Researcher: The target is a DUF4783 domain-containing protein from Bacteroidota, possibly just one domain of it: MKCFDTPQKFALPLLALLFLSASADLSSISGYISTGNAKGLSAHFDNLVELHLDDQEGTFSRTQAEQIMKDFFRQYPPRTFSFLQDGISEGANMQYAIGTYVSGSRKFRTYVYLKKRNGQMLIQELSFQYE

The starting binder is an antibody Fv: VH: EVQLVESGGSVVQPGRALRLSCAASGITISDVNMYWVRQAPGKGLEWLGYIRRNSGRTYYADSVKGRFTISRDNSKNTLYLQMNSLRIEDTAVYYCAKFPERSFFESRETGVWGQGTTVTVSS VL: QSVLTQPRSVSGSPGQSVTISCTGTSSDDGLMYYVSWYQQHPGKAPKFMIYDVSDRFSGVPDRFSGSKSGNTASLIISGLQAEDEADYYCSSVLPNSRYVFGGGTQLTVL

In silico complex, binder last:
């Protein structure tokens, strides 16, 4: 059995608990990026966010960063987006994720850095760099 | 070991210009944000501005905007502060610095100050 | 006036603990998230001590600690030693990529 022949019952609850307790909600973040949903994405921003976009960069408030991302998604509508790689610190306080964002013929390497604040993983830095 | 060495400080008259240099070793300055900070005699630290990694976009404190220009020469690994229309209140020790970056991969031991260079503006 | 307020001076005796405060205005959300602390001896460049409120730089003794409560960050120096006599500054970042320093606090070891 290649896809469905494993004793998964005993491992699945533990694995699910580890993911829920130790990592950011990368599925939701990926979904907001994939659909160009700046408002949904901004709910995962810290109070200050470092943005590194092609024509806009600096440290911004959550509200400023939301508007900047709205403009970015309008200028470069997402065709596809997925995270390719992520890592988490030993204490589960910090996480990064790297993905590929495609808009028309343009391809961006996406980098997301998150840090735990008051029990929630919040975006500290978000970068989209032309490949 | 990361090291920053400022130079170019001197005694100048009001209204003159002066260029300060900050030679870096142990890092590639185009890969990090680089800052200028000054300290007037007997006073506290004053942030002046910085140049962003990669893009080289610059940002300034209101007190020096329009008079000071931050630049870098990547081939010399050197940061510059061009100071125009100098005033007596610009008298200070000038530091270049690298502050810790907010990045998953950056070590928490990445902050560095230069030794400072003294600018005196007097008639 | 600095956006970050520090006491002009504090003092303590060797072996005691002292606390240096850095209070931001209540009008800027997130101002106190990224507080850093610096030590400066006379005639010397500043030295990085603490970043991100409570994280020590390498080589900084663990008797130096940082914390935050509400809109006030604190540098706590326990087991005070003569070489701790110096000026101490806090800093933070404002929106639009601006940095700000506190006015500095002179620590005297009696």
């Amino acid at each position: 059995m290649k896809c469905f022949d494993t004793p998964q019952k005993f491992a699945l609850p533990l694995l699910a608990l580890l993911f829920l307790s130790a990592s950011a909600d990368l599925s939701s973040i990926s979904g907001y990026i994939s659909t160009g949903n700046a408002k949904g994405l901004s709910a995962h921003f810290d109070n200050l966010v470092e943005l590194h976009l092609d024509d806009q960069e600096g440290t911004f408030s959550r509200t400023q960063a939301e508007q900047i991302m709205k403009d970015f998604f309008r200028q470069y509508p997402p065709r596809t987006f997925s995270f390719l790689q992520d890592g988490i610190s030993e204490g589960a306080n910090m996480q990064y994720a790297i993905g590929t964002y495609v808009s028309g013929s343009r391809k961006f390497r996406t980098y997301v850095y998150l840090k735990k604040r008051n029990g929630q993983m919040l975006i500290q830095e978000l970068s989209f760099q032309y490949e | 070991e990361v090291q920053l060495v400022e130079s170019g400080g001197s005694v100048v008259q009001p209204g003159r210009a002066l260029r300060l240099s900050c030679a870096a070793s142990g890092i590639t300055i185009s890969d990090v944000n680089m800052y200028w900070v000054r300290q007037a005699p007997g006073k506290g630290l004053e942030w002046l501005g910085y140049i962003r990694r990669n893009s080289g976009r610059t940002y300034y404190a209101d007190s020096v905007k329009g008079r000071f220009t931050i630049s870098r020469d990547n081939s010399k690994n050197t940061l510059y502060l061009q100071m125009n229309s100098l005033r007596i209140e610009d008298t200070a020790v000038y530091y270049c610095a690298k502050f810790p970056e907010r990045s998953f991969f950056e070590s928490r031991e990445t902050g560095v100050w230069g030794q400072g260079t003294t600018v005196t503006v007097s008639s | 006036q600095s956006v970050l307020t520090q006491p002009r001076s504090v003092s303590g005796s060797p072996g005691q603990s002292v606390t240096i405060s850095c209070t931001g205005t209540s009008s800027d959300d997130g101002l106190m998230y990224y507080v850093s602390w610096y030590q400066q001896h006379p005639g010397k460049a500043p030295k990085f001590m603490i970043y991100d409120v409570s994280d020590r730089f390498s080589g900084v003794p663990d008797r130096f600690s940082g914390s935050k409560s509400g809109n006030t960050a604190s540098l706590i120096i326990s087991g005070l030693q003569a070489e701790d006599e110096a000026d101490y500054y806090c800093s933070s970042v404002l929106p639009n990529s601006r940095y700000v320093f506190g006015g500095g606090t002179q620590l005297t070891v009696l």

Where does it sit?

Modeller: Mostly on strands, including target residues L48 to H52, E57 to S61 and M94 to Y96, along with Y113 and E125. H: and L: mark the antibody's heavy and light chains, target residues have no prefix, and numbering is sequential along each chain. Every structure and effect on binding here is a computational judgement of a predicted interface, not a measurement.

Researcher: What do H:E101D and H:S103G do in CDR-H3?

Modeller: Together they are expected to enhance affinity greatly, and the mutant becomes the current lead. Neither residue at H:101 holds a steady contact. H:S103 grazes E125, and the glycine also brushes Y111 and Y113. The pose shifts, adding a hydrogen bond from the H:R102 backbone to Y113 and packing of L:V93 against T59. Glycine's flexibility may let the loop settle differently, but neither change is tested alone.

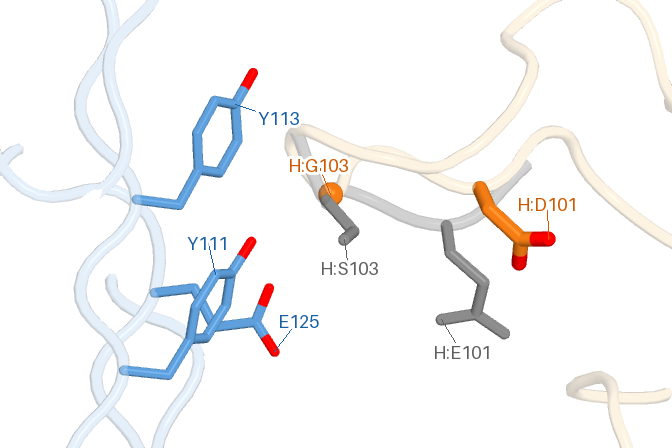
H:E101D and H:S103G near Y111, Y113 and E125, with old side chains gray, new ones orange and target residues blue. Throughout, dashed lines are the polar contacts of just the one model drawn; some don't hold up in repeat predictions, and the text doesn't count them.

Researcher: And H:R108V, in the same loop?

Modeller: It is expected to reduce affinity. The arginine hydrogen-bonds to Y113, while valine, short and nonpolar, keeps no steady contact. The position probably needs reach and a polar tip.

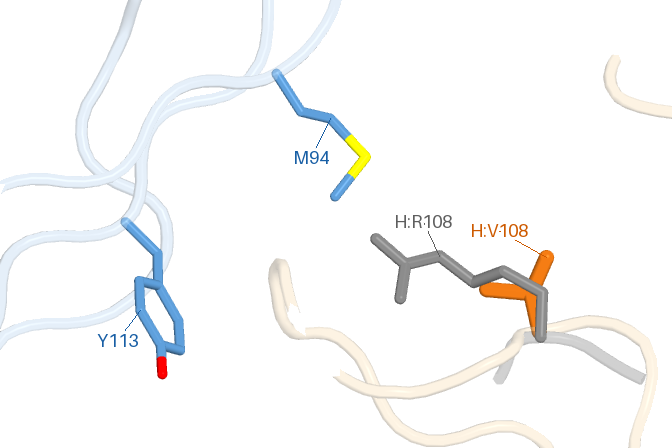
H:R108V with M94 and Y113.

Researcher: What about H:Y59V in CDR-H2 with H:F104W in CDR-H3?

Modeller: Expect a large reduction in affinity. In the current lead, H:Y59 hydrogen-bonds to the E57 backbone, and H:F104 lies against I88, S89, M94, Q95, Y96 and Y113. The mutant has no reliable pose. Tryptophan might crowd that patch, though either change could be responsible.

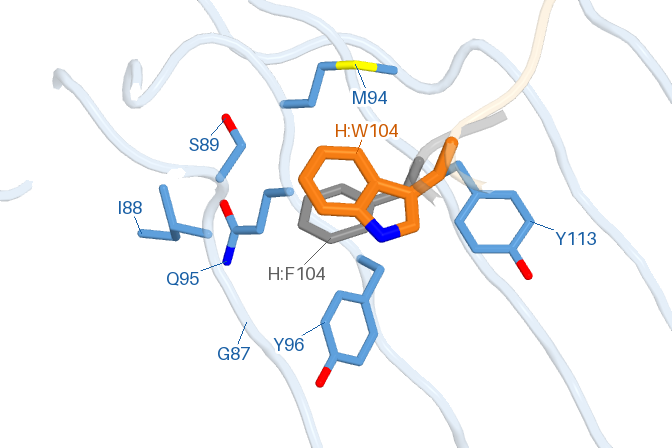
H:F104W with I88, M94, Y96 and Y113.

Researcher: How do L:L31A in CDR-L1 and L:S97G in CDR-L3 fare?

Modeller: The pair is expected to reduce affinity. Alanine gives up the leucine's packing on L48. Serine forms backbone and side-chain hydrogen bonds with the T59 backbone, whereas glycine only skims T59. Some heavy-chain contacts with E57 and Y113 also go. Both trimmed side chains plausibly contribute.

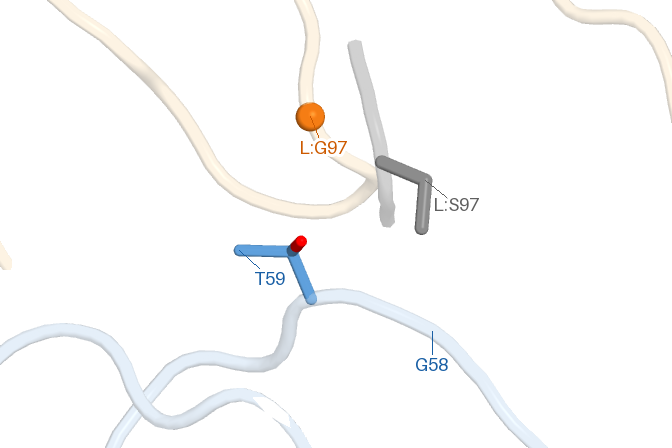
L:S97G with G58 and T59.

Researcher: And L:P95V, in CDR-L3?

Modeller: Affinity is expected to fall. Proline rests against L48, but valine makes only glancing contact with L48, T59, S61 and Q64. H:R52 loses its salt bridge to E57, while L:D52 gains one to R117. The rigid proline may help hold the loop against the target.

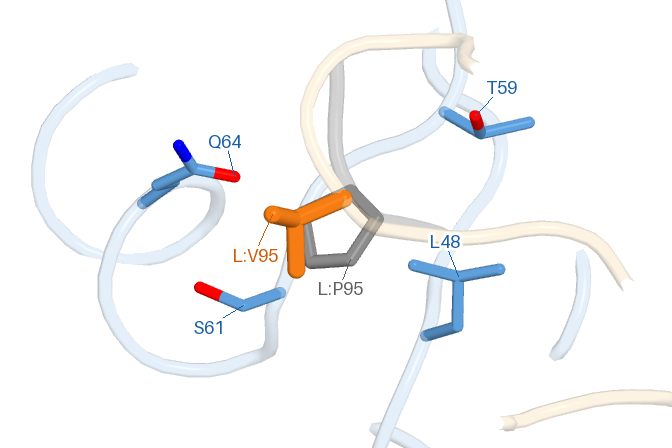
L:P95V with L48, T59, S61 and Q64.

Researcher: What does L:Y34E do in CDR-L1?

Modeller: The prediction is reduced affinity. Tyrosine packs against L48 and hydrogen-bonds to its backbone and to D46. Glutamate forms a salt bridge with R117, but also puts a negative charge beside D46. That repulsion and the missing ring seem to outweigh the new bridge.

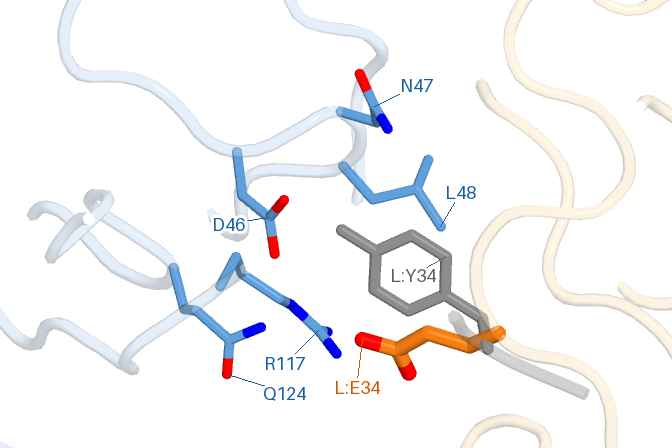
L:Y34E with D46, L48 and R117.

Researcher: Take H:S55E in CDR-H2 with L:Y33W in CDR-L1.

Modeller: They are expected to reduce affinity sharply. In the current lead, H:S55 hydrogen-bonds to E57, while L:Y33 leans on R117 and hydrogen-bonds to N118. The mutant cannot be placed with confidence. A glutamate facing E57 would likely be repelled, but the bulkier tryptophan may share the blame.

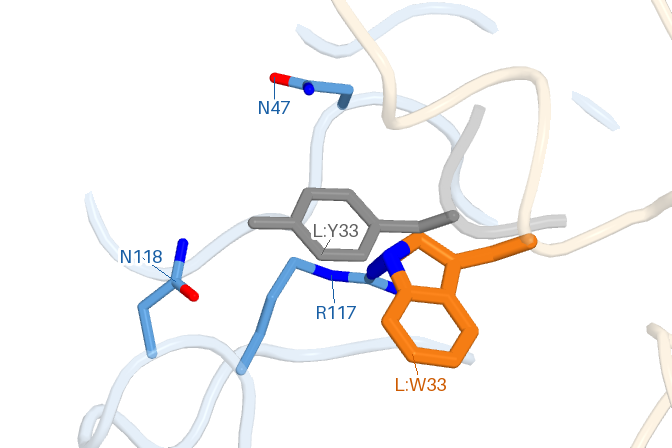
L:Y33W with N47, R117 and N118.

Researcher: And H:R57N in CDR-H2 with H:F104P in CDR-H3?

Modeller: Here the expected loss of affinity is large, and no dependable pose emerges. Asparagine cannot reproduce the arginine's salt bridge with E57. Proline lacks the aromatic ring that covers the patch around M94 and Y96, and it constrains a backbone that hydrogen-bonds to Y111. Either loss could explain the result.

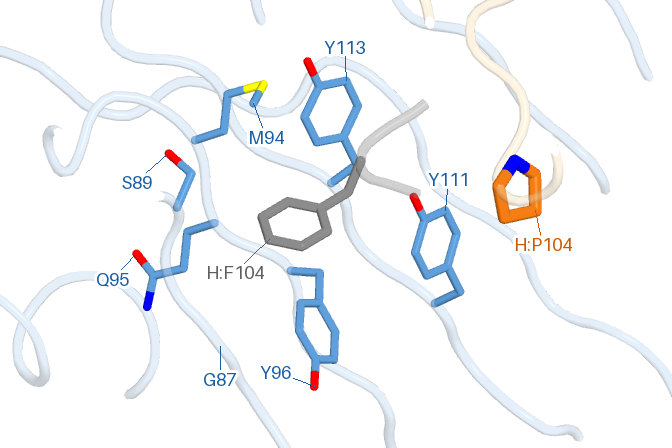
H:F104P laid onto the earlier design's pose, with M94, Y96, Y111 and Y113.

Researcher: What about H:E109Q in CDR-H3 with L:V93L in CDR-L3?

Modeller: This mutant is expected to enhance affinity and takes over as the current lead. The glutamate has no steady contact, and glutamine just reaches M94. Leucine packs on L48 and T59 as valine does, perhaps more snugly. H:R102 trades its backbone bond to Y113 for a salt bridge with D46, packing on L48 and a hydrogen bond to the L48 backbone. That rearrangement may help, but neither change can claim it alone.

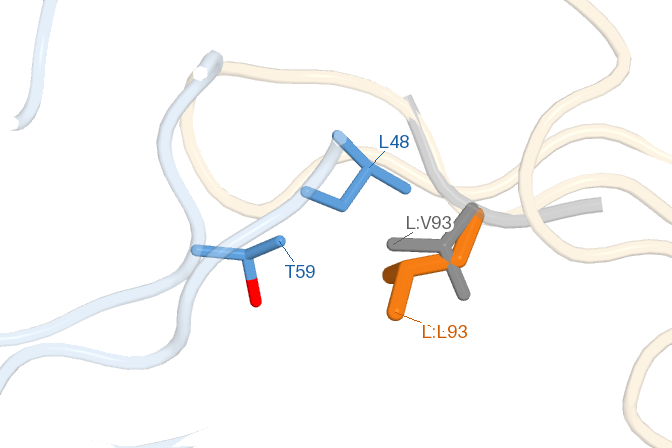
L:V93L with L48 and T59.

Researcher: How does H:Y59F fare?

Modeller: Predicted affinity is essentially unchanged, so the current lead stays. Without the hydroxyl, the hydrogen bond to the E57 backbone disappears, and the ring only brushes E57 and G58. That bond appears dispensable, so its loss alone is unlikely to explain the earlier mutant containing H:Y59V.

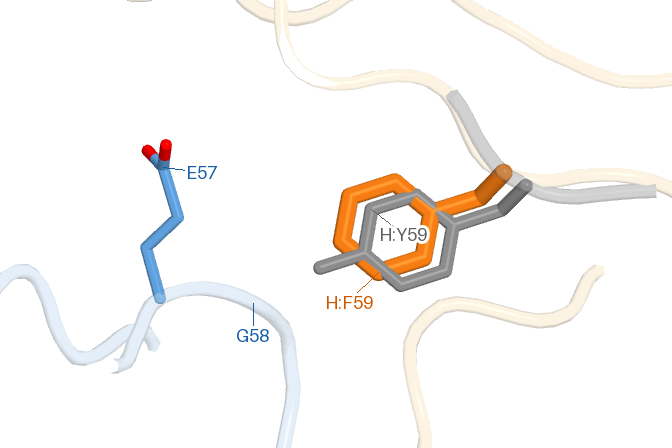
H:Y59F with E57 and G58.

Researcher: And H:S55G?

Modeller: This change is expected to reduce affinity. Serine's hydrogen bond to E57 goes, and glycine offers no steady contact in return. Taken with the mutant containing H:S55E, this suggests that a small, neutral donor suits the spot.

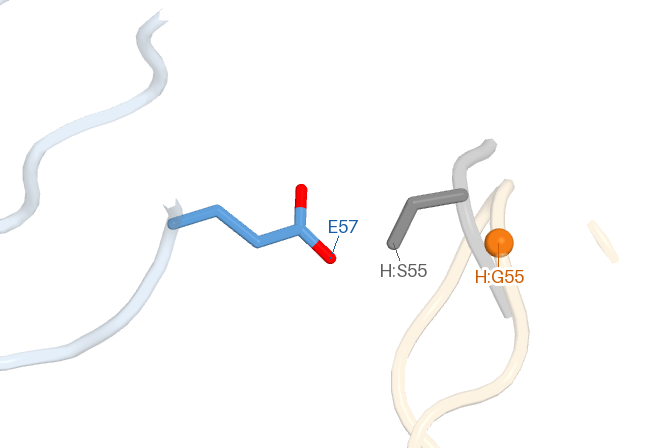
H:S55G with E57.

Researcher: What happens with L:S97W?

Modeller: A steep drop in affinity is expected. Tryptophan spreads over E50, E57, G58 and T59, but loses serine's hydrogen bonds to T59. The H:R53 salt bridge with E125 and the H:S55 bond to E57 vanish too. The large ring probably pushes the antibody out of position despite its extra packing.

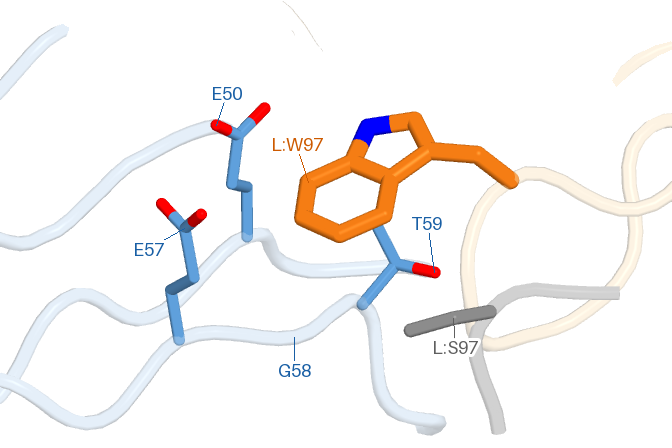
L:S97W with E50, E57, G58 and T59.

Researcher: And H:R102E in CDR-H3 with L:D52S in CDR-L2?

Modeller: Together they are expected to reduce affinity greatly. H:R102 bridges to D46, packs on L48 and Q124, and hydrogen-bonds to the L48 backbone, although it sits near the like-charged R117. Glutamate replaces all this with a salt bridge to K115. Meanwhile, L:D52 bridges to K115 and R117, whereas serine only hydrogen-bonds to K115. Both substitutes look like poorer matches, though their effects cannot be separated.

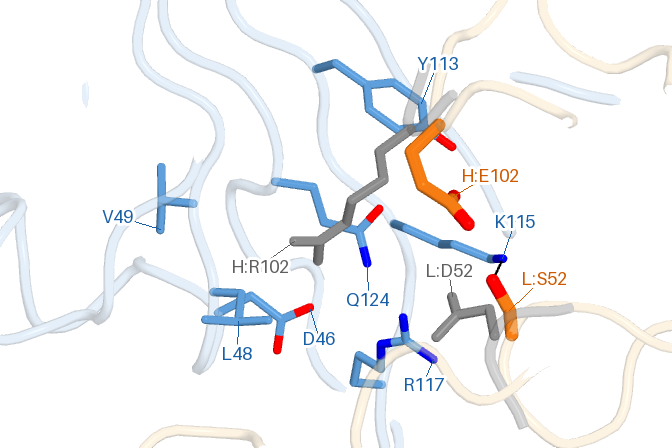
H:R102E and L:D52S with D46, L48, K115 and R117.

Researcher: What about L:S97D?

Modeller: Affinity is expected to rise, making this the current lead. Aspartate packs against G58 and T59 and hydrogen-bonds to both the backbone and side chain of T59, although serine's backbone-to-backbone bond is gone. H:F105 gains packing on Y96, while H:R102 loses its bridge to D46. Compared with glycine and tryptophan, a compact polar side chain seems best able to engage T59 without crowding.

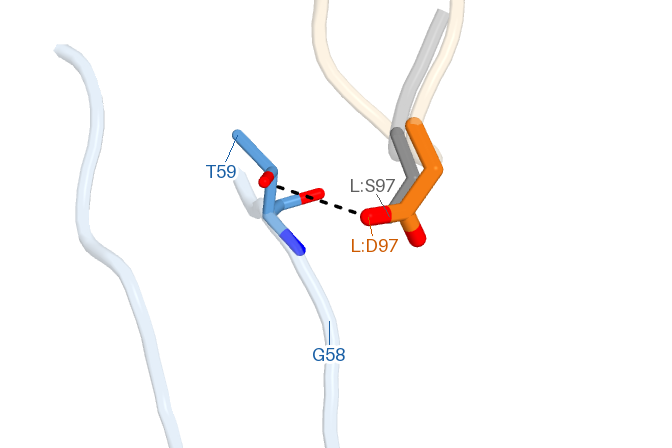
L:S97D with G58 and T59.

Researcher: And L:G30N, in CDR-L1?

Modeller: No real shift in affinity is expected, and the change is not kept. Neither residue holds a steady target contact. H:R57 loses its packing and salt bridge with E57, so that pairing may not be essential.

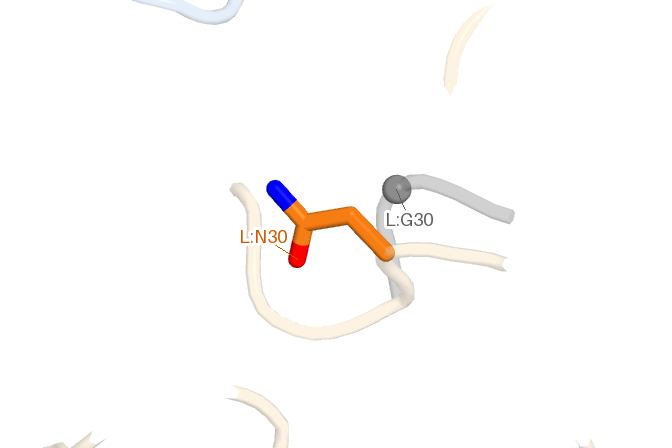
L:G30N, with no target residue close enough to draw.

Researcher: How about H:V32Y in CDR-H1 with L:D29V in CDR-L1?

Modeller: The pair is expected to reduce affinity by a wide margin. Neither position has a steady target contact before or after. Elsewhere, H:R53 gains a salt bridge with E50, while H:F104 leaves G87 and H:F105 leaves Y96. The contacts do not explain so large an effect, and altered loop shape is only a guess.

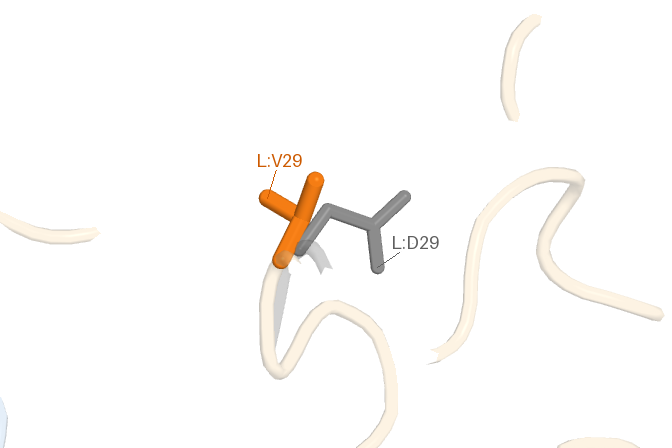
L:D29V, with no target residue close enough to draw.

Researcher: And H:F105Y, in CDR-H3?

Modeller: Expected affinity holds about steady, so the current lead stands. Phenylalanine packs on Y96, while tyrosine lies against M1 and F4 at the target's N-terminus. One packing arrangement apparently substitutes for the other.

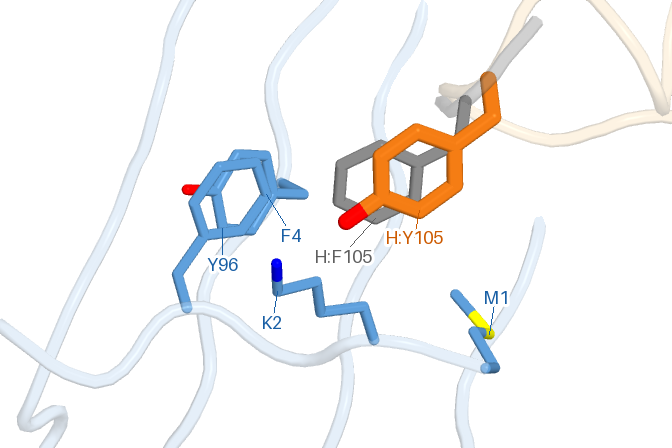
H:F105Y with M1, F4 and Y96.

Researcher: Which design comes out best overall?

Modeller: The one carrying H:E101D, H:S103G, H:E109Q, L:V93L and L:S97D. Its interface is confidently modelled, and it is expected to have much higher affinity than the start: VH: EVQLVESGGSVVQPGRALRLSCAASGITISDVNMYWVRQAPGKGLEWLGYIRRNSGRTYYADSVKGRFTISRDNSKNTLYLQMNSLRIEDTAVYYCAKFPDRGFFESRQTGVWGQGTTVTVSS VL: QSVLTQPRSVSGSPGQSVTISCTGTSSDDGLMYYVSWYQQHPGKAPKFMIYDVSDRFSGVPDRFSGSKSGNTASLIISGLQAEDEADYYCSSLLPNDRYVFGGGTQLTVL

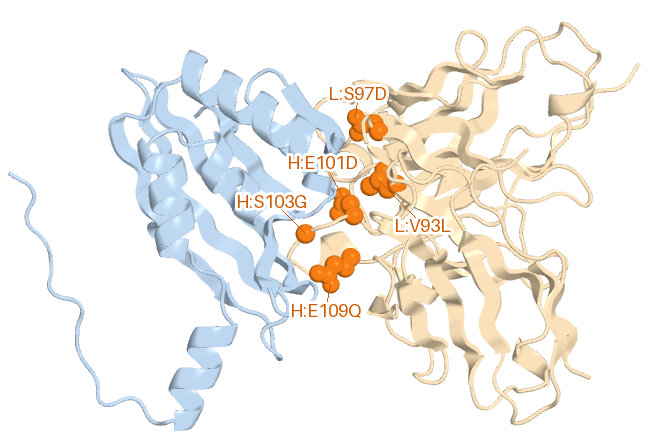
The final complex, with the target pale blue, the binder pale orange and side chains that differ from the start as orange spheres.

Researcher: So what does this target want from a binder?

Modeller: The predictions favor matched charges around well-fitted packing. In the final model, H:R52, H:R53, H:R57 and H:R108 meet the acidic E50, E57 and E125, while L:D52 and L:D55 meet the basic K115 and R117. H:F104 covers the patch around M94, Y96 and Y113, although both replacements there come paired with other changes. L48 is surrounded by L:Y33, L:L93, L:P95 and H:R102.

The clearest preferences come from single changes: arginine at H:108, serine at H:55, tyrosine at L:34, proline at L:95, and a compact polar residue at L:97, with aspartate ahead of serine. Phenylalanine and tyrosine do about equally well at H:59 and H:105. The predictions argue against bulk beside T59, a negative charge at L:34 next to D46, and removing the polar groups at H:55 and H:108. They also caution against treating loop positions without target contacts as free to change.